The target is an LppX_LprAFG lipoprotein from Micromonosporaceae.

Target sequence: MAGCTDPSTGGPSTSTTPTKTPTAELADAASRLKNDTFKMTMTIKIDTTDARLDGAMDPTQKIGAFTATTQRNGGTSTIEWRILDTVVYLKSSTPSLASNKDKPWRRVSPAEAGSLAEGFDGAKMANPLTQAVSVQRTSARHFTGTFSTAAVATALSLPTPSTSSGATTAPTVAFTADLDDQGRLTRYHLDVPRTKGGTYPLDLAYSDFGTPVTVQAPPAEQIAGTR

Starting nanobody, numbered sequentially along the chain: EVQLVESGGGLVQPGGSLRLSCAASGFPISKYAMSWVRQAPGKGLEWIGRIYSDSLTDYNPSLKSLVTISRDNSKNTLYLQMNSLRAEDTATYYCAKHEYPPPFILMDGDMDYWGQGTTVTVSS

The two are predicted to dock like this:
């Protein structure tokens, strides 16, 4: 009676039966990023411009350190960011943007620092996975699906789509995602619609979960506009 | 809906100064690079300068001493200050939004939205 607690037996089923739906698995993976440290790589390729961001982040402490490299027409520029809650420092290899030789760091203005810190939030970029329109598992750890274009625009701080611009905006955005053995998001790809039509690929990779992240302000003598 | 509206053009004497405004809607101006571009009558487009999302600026070297780009993020408005105006500065002036989101704040991708322009005429 009360002691008959046999394991569930169903009819024929696949050899792999997860305890969660694919939608729930991806939503959980995205939510875990908000409370875990990680390394991230982001890449974007549009026309003749390649950009890559490498960094590490602790979303709980709101700290991170990042290096962005942009290649265009054979030229390369590199910017380093250090994010300490709402304070952001940057160092640029681009001469027109560099502070000076002896003080290579610049503190971003307080009015703009919070917005820039949000722009490096790799956990925020995964938020659409909690709102997927469709999700399909294609292998043990590989998923495909779609998001609403509005959800992606919000997550990536893209402009609101408009019919008056003359471009046809697809109602959904395709994605792929990979999880590791522990259900953590390791790969995340988006086909982001362009205003002019077509898409561009946005690729994110996450790794080194749980590794402590430490970020320090640059030495004060190396920061432009301070003493 | 992304929209950019320039204003502040008009007739000005040589040697004068003028500040143009570009009111943006449908996106936060603080998150994108923004440019000013001009087109003199019968000429091609000439890029004036750009302000990045972190407020750093980059200018056409031939115009650098004559112009200043700024913005007011609370008003979602971009500005172009022009000084010591000459007849050759007569043009239609446009503001434009660049395509890329943060964190790629230093990308100079295509200008994907343009305003209708405001006309500046410099004549004695």
């Amino acid at each position: 009676m009360a002691g008959c607690t046999d394991p569930s037996t169903g009819g024929p089923s696949t050899s792999t039966t997860p305890t969660k739906t694919p939608t729930a698995e991806l939503a959980d993976a995205a939510s875990r990023l908000k409370n875990d440290t990680f390394k991230m790589t982001m890449t974007i390729k549009i026309d003749t411009t390649d950009a890559r961001l490498d960094g590490a982040m602790d979303p709980t402490q709101k700290i991170g350190a990042f290096t962005a490299t942009t290649q265009r027409n054979g030229g390369t520029s590199t910017i380093e960011w250090r994010i300490l809650d709402t304070v952001v420092y940057l160092k640029s290899s681009t001469p027109s943007l560099a502070s000076n030789k002896d003080k290579p760091w610049r503190r971003v203005s307080p009015a703009e620092a919070g917005s820039l810190a949000e722009g490096f939030d790799g956990a925020k970029m995964a938020n659409p996975l909690t709102q997927a329109v469709s999700v399909q598992r294609t292998s043990a750890r590989h998923f495909t699906g779609t998001f609403s274009t509005a959800a992606v625009a919000t997550a990536l701080s893209l402009p609101t789509p408009s019919t008056s611009s003359g471009a046809t905006t697809a109602p959904t955005v395709a994605f792929t995602a990979d999880l590791d053995d522990q259900g953590r998001l390791t790969r995340y790809h988006l086909d982001v619609p362009r205003t002019k039509g077509g898409t561009y690929p946005l690729d994110l990779a996450y790794s080194d979960f749980g590794t402590p992240v430490t970020v320090q302000a640059p030495p004060a003598e190396q920061i432009a506009g301070t003493r | 809906e992304v929209q950019l509206v320039e204003s502040g053009g008009g007739l000005v004497q040589p040697g004068g100064s003028l500040r143009l405004s570009c009111a943006a809607s449908g996106f936060p101006i603080s998150k994108y690079a923004m440019s000013w571009v001009r087109q003199a009558p019968g000429k091609g487009l000439e890029w004036i300068g750009r302000i990045y999302s972190d407020s750093l600026t980059d200018y056409n070297p031939s115009l650098k001493s004559l112009v200043t780009i700024s913005r007011d993020n609370s008003k979602n408005t971009l500005y172009l200050q022009m000084n010591s105006l000459r007849a050759e500065d007569t043009a239609t002036y446009y503001c434009a939004k660049h395509e890329y989101p943060p964190p790629f704040i230093l990308m100079d991708g295509d200008m994907d939205y343009w305003g209708q322009g405001t006309t500046v005429t410099v004549s004695s």

All structures and outcomes described here are computed predictions, and none has been measured in an experiment.

The first change to the binder is M107T, in CDR3, and the predicted outcome is a decline in binding. M107 rests against target I44, T49 and A51, whereas the threonine mutant cannot be placed on the target with confidence. A short, branched, more polar side chain probably cannot cover the surface that methionine reaches. The starting design remains the baseline.

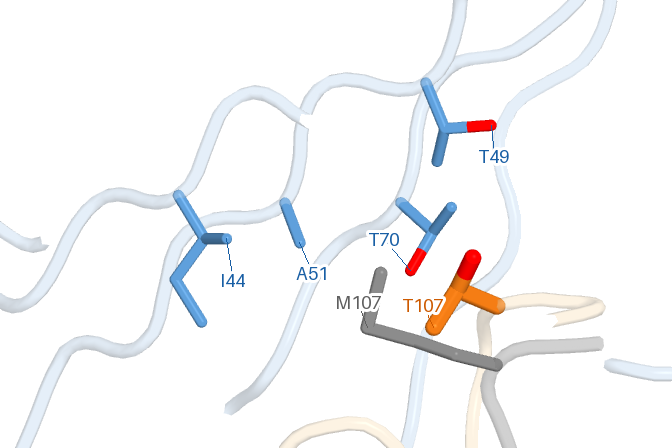
Binder substitution M107T beside target I44, T49, A51 and T70, with the old side chain in gray, the new one in orange and target residues in blue. These views use one predicted model apiece and draw its polar contacts as dashes; only those that persist from model to model count as bonds in the text.

For I105D, also in CDR3, the predicted binding outlook is strongly positive. I105 lies against target W81 and L116, while aspartate only grazes L116. Elsewhere, binder V2, E99 and Y100 gain contacts with target T195, I46 and T49, respectively, although the salt bridge from binder R71 to target E112 is among the losses. Giving up hydrophobic contact does not itself explain the gain; the loop may settle more favorably without the isoleucine. I105D is carried into the baseline.

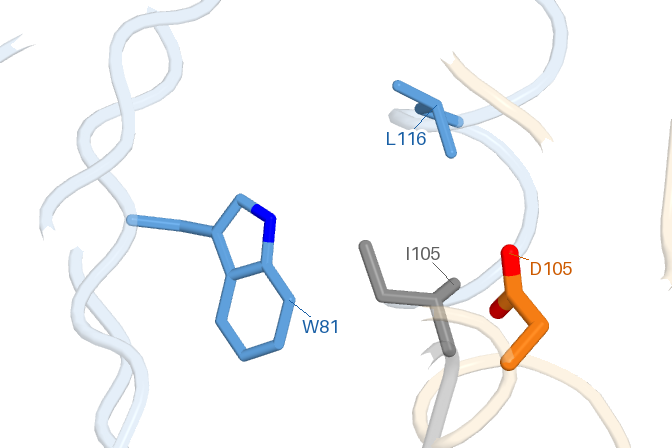
Binder substitution I105D beside target W81 and L116.

One would expect the CDR2 mutant D54F to bind more weakly than this baseline. D54 only brushes target L90, V108, E112 and L116, whereas phenylalanine packs against W81, L90 and L116. The ring suits that nonpolar patch, but binder V2 and E99 lose their new contacts with target T195 and I46. The local gain may therefore come at the cost of fit elsewhere, and D54 is retained.

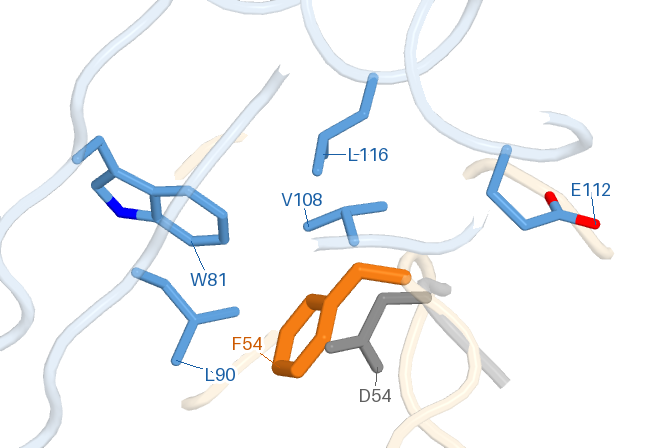
Binder substitution D54F among target W81, L90, V108, E112 and L116.

Checked in silico, G109I in CDR3 looks like a large downgrade. The glycine makes marginal contact with target R72, and the isoleucine makes equally little with T49. The binder shifts, losing the backbone hydrogen bond from its G26 to target T160 and the salt bridge from its K31 to target E118. Glycine may allow a loop shape that a branched residue resists, and it stays.

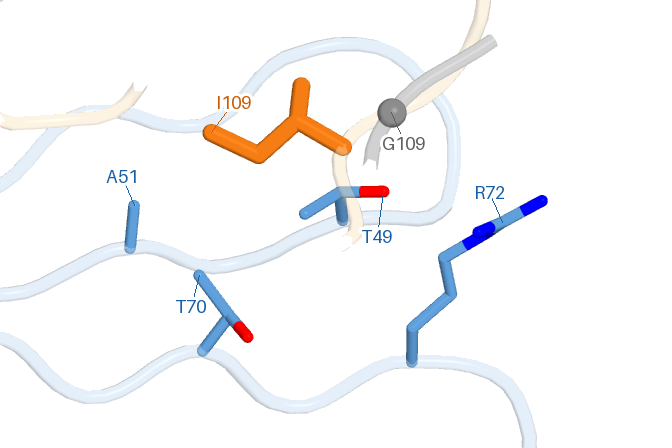
Binder substitution G109I near target T49, A51, T70 and R72.

In terms of predicted binding, the CDR2 mutant S53D is severely impaired. S53 lightly touches target E112 and L116, and the mutant has no reliable bound arrangement. A carboxylate next to a glutamate and a leucine would plausibly suffer both repulsion and poor solvation. The baseline is unchanged.

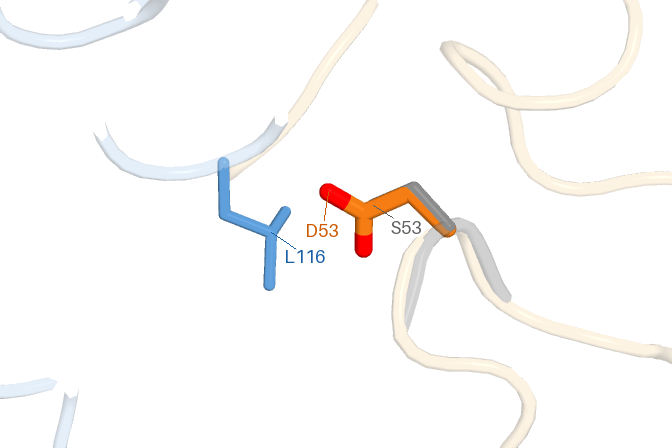
Binder substitution S53D beside target L116, with the mutant laid onto the earlier design's pose.

The substitution P103I is made in CDR3, and the predicted result is a steep decline in binding. P103 nestles against target M42, L53, G119 and F120; with isoleucine, the placement of the binder becomes uncertain. Both residues are nonpolar, so the compact ring or the backbone constraint of proline probably matters here. P103 is kept.

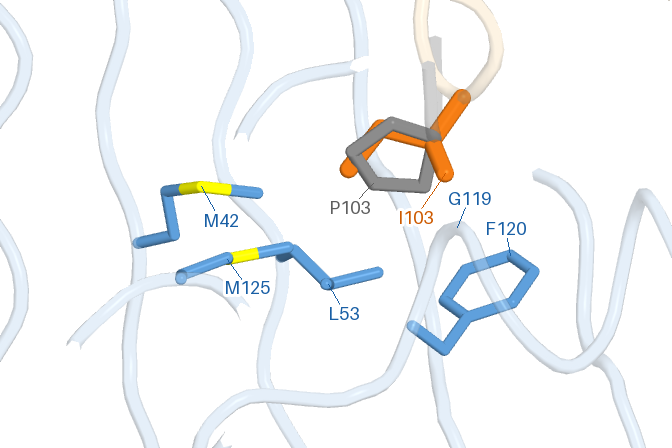
Binder substitution P103I among target M42, L53, G119, F120 and M125.

The computed binding outlook for S30T, in CDR1, is positive. Serine and threonine both just reach target S115, so the direct contact explains little. However, neighboring binder K31 gains a hydrogen bond to the backbone of target S115, suggesting that the added methyl group helps position the loop. The gain comes even though binder Y100 loses contact with target T70 and binder D110 approaches the like-charged target D47. S30T joins I105D in the baseline.

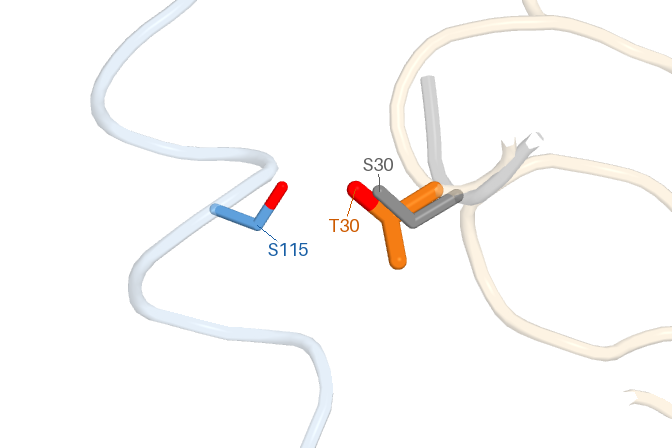
Binder substitution S30T beside target S115.

The D54Y mutant would be expected to bind about as tightly as the baseline. In the current complex, binder D54 forms a salt bridge with target R106, which tyrosine trades for packing against W81, L90 and V108. The binder shifts: its T30, R71 and N73 engage target E112, while its E1 and G26 lose hydrogen bonds to target T160. As with phenylalanine, an aromatic ring gains local contact and sacrifices distant ones, here apparently in an even exchange. The substitution is not adopted.

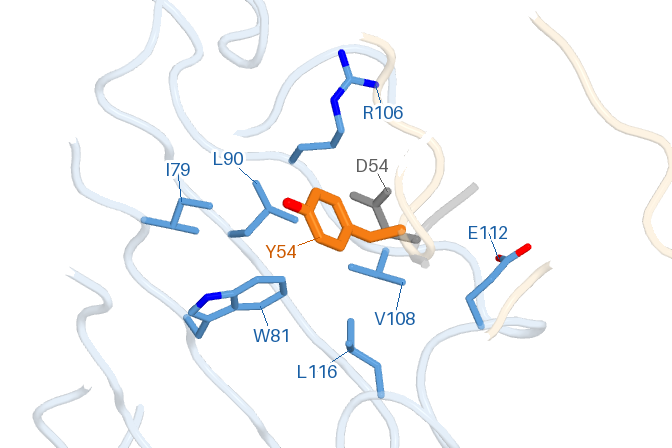
Binder substitution D54Y among target I79, W81, L90, R106, V108, E112 and L116.

When modelled, K31V in CDR1 looks like a downgrade. K31 forms a salt bridge with target E118, hydrogen bonds to the S115 backbone and leans on S157. The valine side chain can make neither polar interaction, and in a shifted pose it only skims target I79, L90 and R106. The length and charge of lysine appear to help anchor CDR1, and K31 stays.

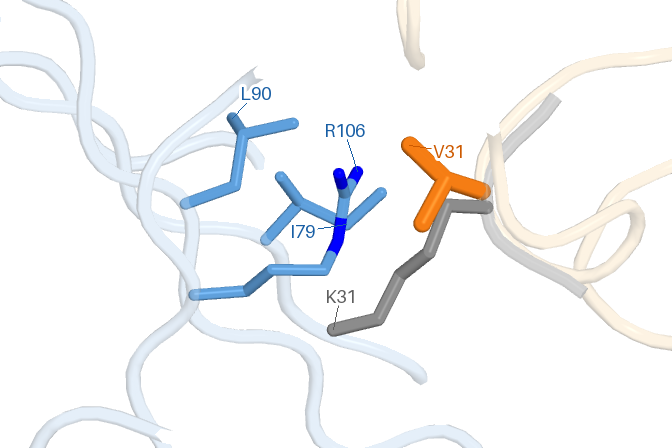
Binder substitution K31V near target I79, L90 and R106, with the old binder laid onto the new pose.

Binding of the CDR3 mutant P102S is predicted to be greatly impaired. P102 sits against target S157, whereas serine makes only glancing contact with L116 and G119. The binder's N-terminal E1 and V2 also lose contacts with target T160, S162 and T195. Proline may hold the loop in a shape that seats the rest of the nanobody, and it is retained.

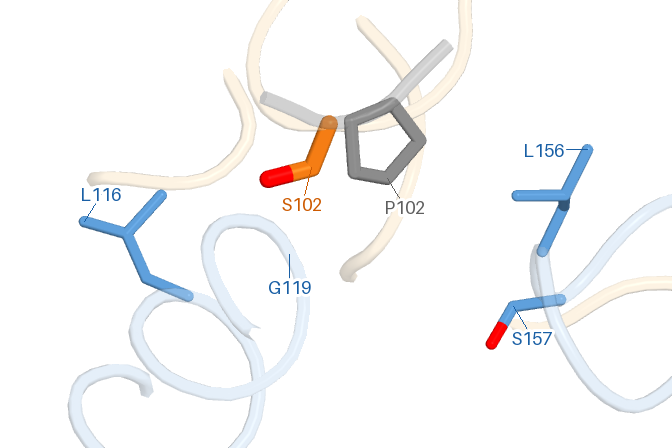
Binder substitution P102S near target L116, G119, L156 and S157.

Another CDR3 substitution, D110Q, is made, and the computed outcome is a sharp decline in binding. D110 forms a salt bridge with target R72 while lying near the acidic D47. Glutamine removes both the attraction and the repulsion, and hydrogen bonds to target R194 instead. The pose shifts, and binder E1 and V2 again lose contacts. The salt bridge seems to be worth more than relief from the nearby like charge, and D110 remains.

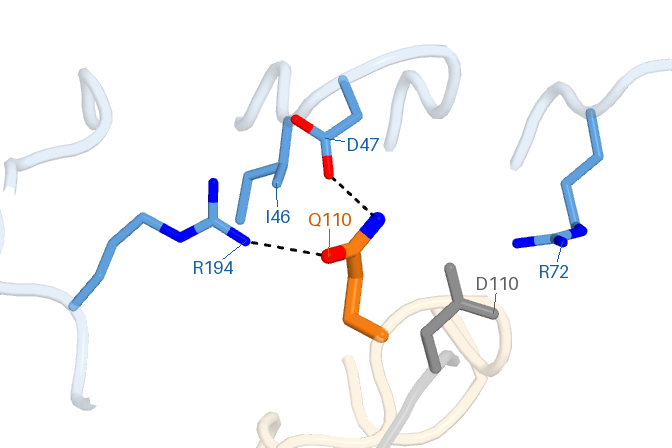
Binder substitution D110Q near target I46, D47, R72 and R194.

For Y100L in CDR3, the modelled binding outlook is favorable. Y100 packs against target I46 and T49 and hydrogen bonds to T49, while leucine only lightly touches I44, I46 and T49. Further along the loop, binder M107 gains contact with target T78 and binder D108 forms a salt bridge with target R72, although some packing around CDR2 is lost. A somewhat smaller side chain that is still hydrophobic may let CDR3 sit better. Y100L is added to the baseline.

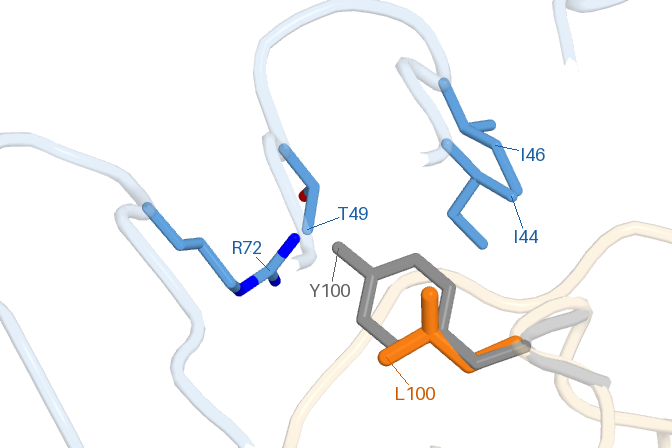
Binder substitution Y100L beside target I44, I46, T49 and R72.

One would expect the CDR3 mutant F104H to bind far more weakly than the new baseline. F104 is surrounded by the target strand residues M42, I44, A51, R52, L53 and A68. With histidine the binder adopts a different pose, in which this residue hydrogen bonds to the backbones of target G119 and L156 and contacts F120, L156 and L158. The smaller, polar ring is probably a poor match for the largely nonpolar site that phenylalanine fills. F104 is kept.

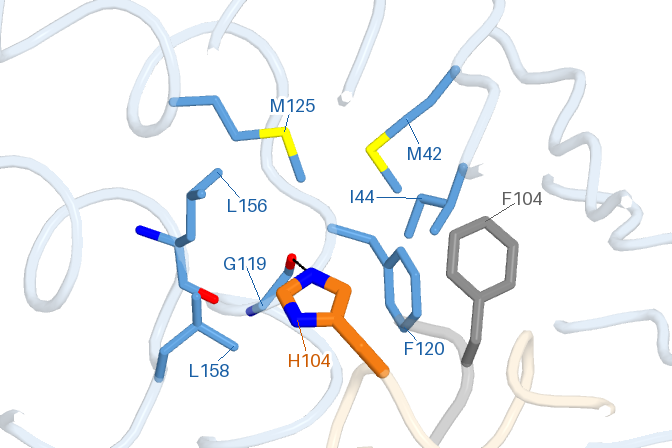
Binder substitution F104H among target M42, I44, G119, F120, M125, L156 and L158.

Assessed computationally, P101K in CDR3 appears to be a major downgrade. P101 contacts target I44 and L158, and lysine replaces that packing with a hydrogen bond to the L156 backbone. Binder G26 and K31 lose hydrogen bonds to target T160 and S115, respectively, and new contacts from binder Y52, D58 and R71 evidently do not compensate. A flexible, charged residue likely suits neither the nonpolar neighbors nor the loop shape, and the proline stays.

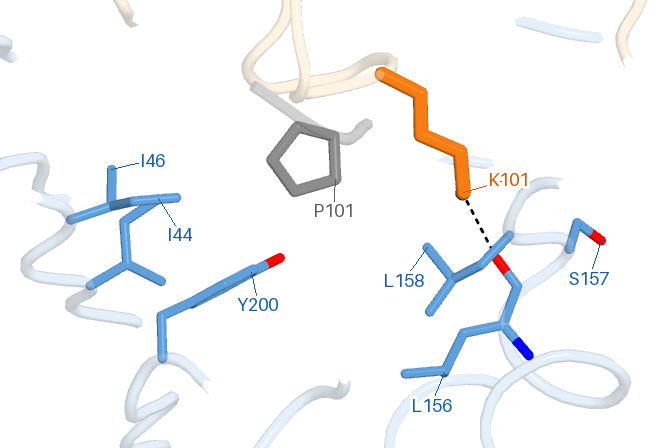
Binder substitution P101K among target I44, I46, L156, S157, L158 and Y200.

As for binding, the L100S mutant is predicted to be heavily impaired. The light contacts of leucine with target I44, I46 and T49 give way to no consistent contact, and adjacent binder P101 loses its packing against target L158. With leucine ahead of both tyrosine and serine, this position seems to favor moderate nonpolar bulk, perhaps to support the neighboring loop. L100 is retained.

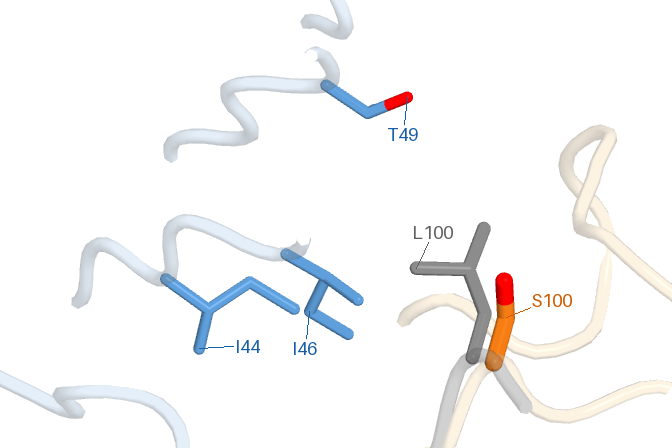
Binder substitution L100S beside target I44, I46 and T49.

The substitution E99Y is made in CDR3, and the predicted outcome is a large decline in binding. E99 lies against target I46 and forms a salt bridge with R194, despite the nearby D47. Tyrosine keeps the I46 contact and adds packing and a hydrogen bond with target T49, but gives up the salt bridge. Binder Y52 and L56 also gain contact with target L97, yet the lost charge pair appears to outweigh these additions. E99 stays.

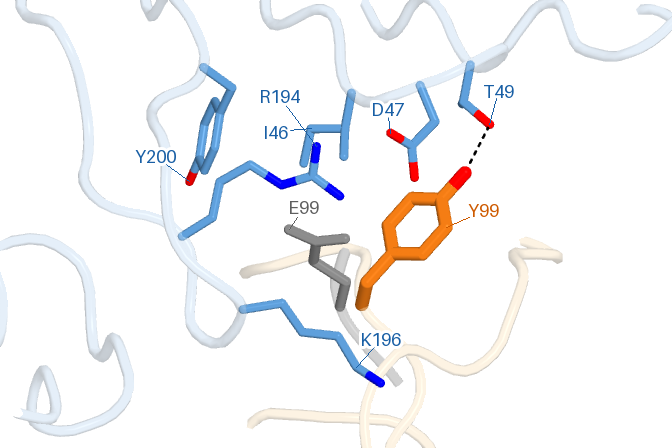
Binder substitution E99Y among target I46, D47, T49, R194, K196 and Y200.

The best design overall carries S30T, Y100L and I105D. It is predicted to bind far better than the starting nanobody, and its interface is modelled with confidence.

Final sequence: EVQLVESGGGLVQPGGSLRLSCAASGFPITKYAMSWVRQAPGKGLEWIGRIYSDSLTDYNPSLKSLVTISRDNSKNTLYLQMNSLRAEDTATYYCAKHELPPPFDLMDGDMDYWGQGTTVTVSS

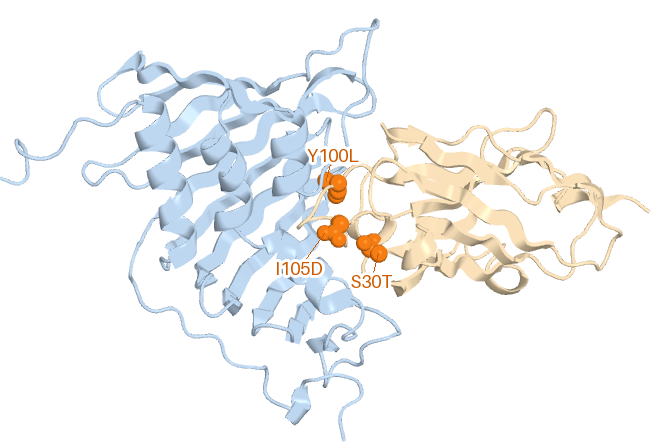
The whole final complex, with the target in pale blue, the binder in pale orange and the side chains that differ from the start as orange spheres.

Against this target, the predictions favor a CDR3 with a constrained, nonpolar core. Binder P101, P102 and P103 fit against target M42, I44, L53, F120, S157 and L158, and binder F104 supplies a hydrophobic ring for the strand surface around target M42, L53 and A68. A long nonpolar side chain is favored at binder position 107, where methionine in the final complex spans target A68 to T70 and S77 to I79. Around this core, the predictions favor complementary charges: binder E99 with target R194, binder D108 and D110 with target R72, and binder K31 with target E118. The binder's N-terminus and CDR1 hold the target loop from S157 to S162, and several poorer mutants lose part of that grip.

Binder positions with little direct contact also matter, with threonine preferred at 30, serine at 53, leucine at 100, aspartate at 105 and glycine at 109. The predictions argue against replacing the CDR3 prolines, placing smaller polar residues at 100, 104 or 107, removing the charges at 31, 99 or 110, and adding an acid at 53 or bulk at 109. Aromatic residues at binder position 54, where aspartate pairs with target R106, add packing but no predicted benefit, so a new contact is best judged together with its effect on the rest of the interface.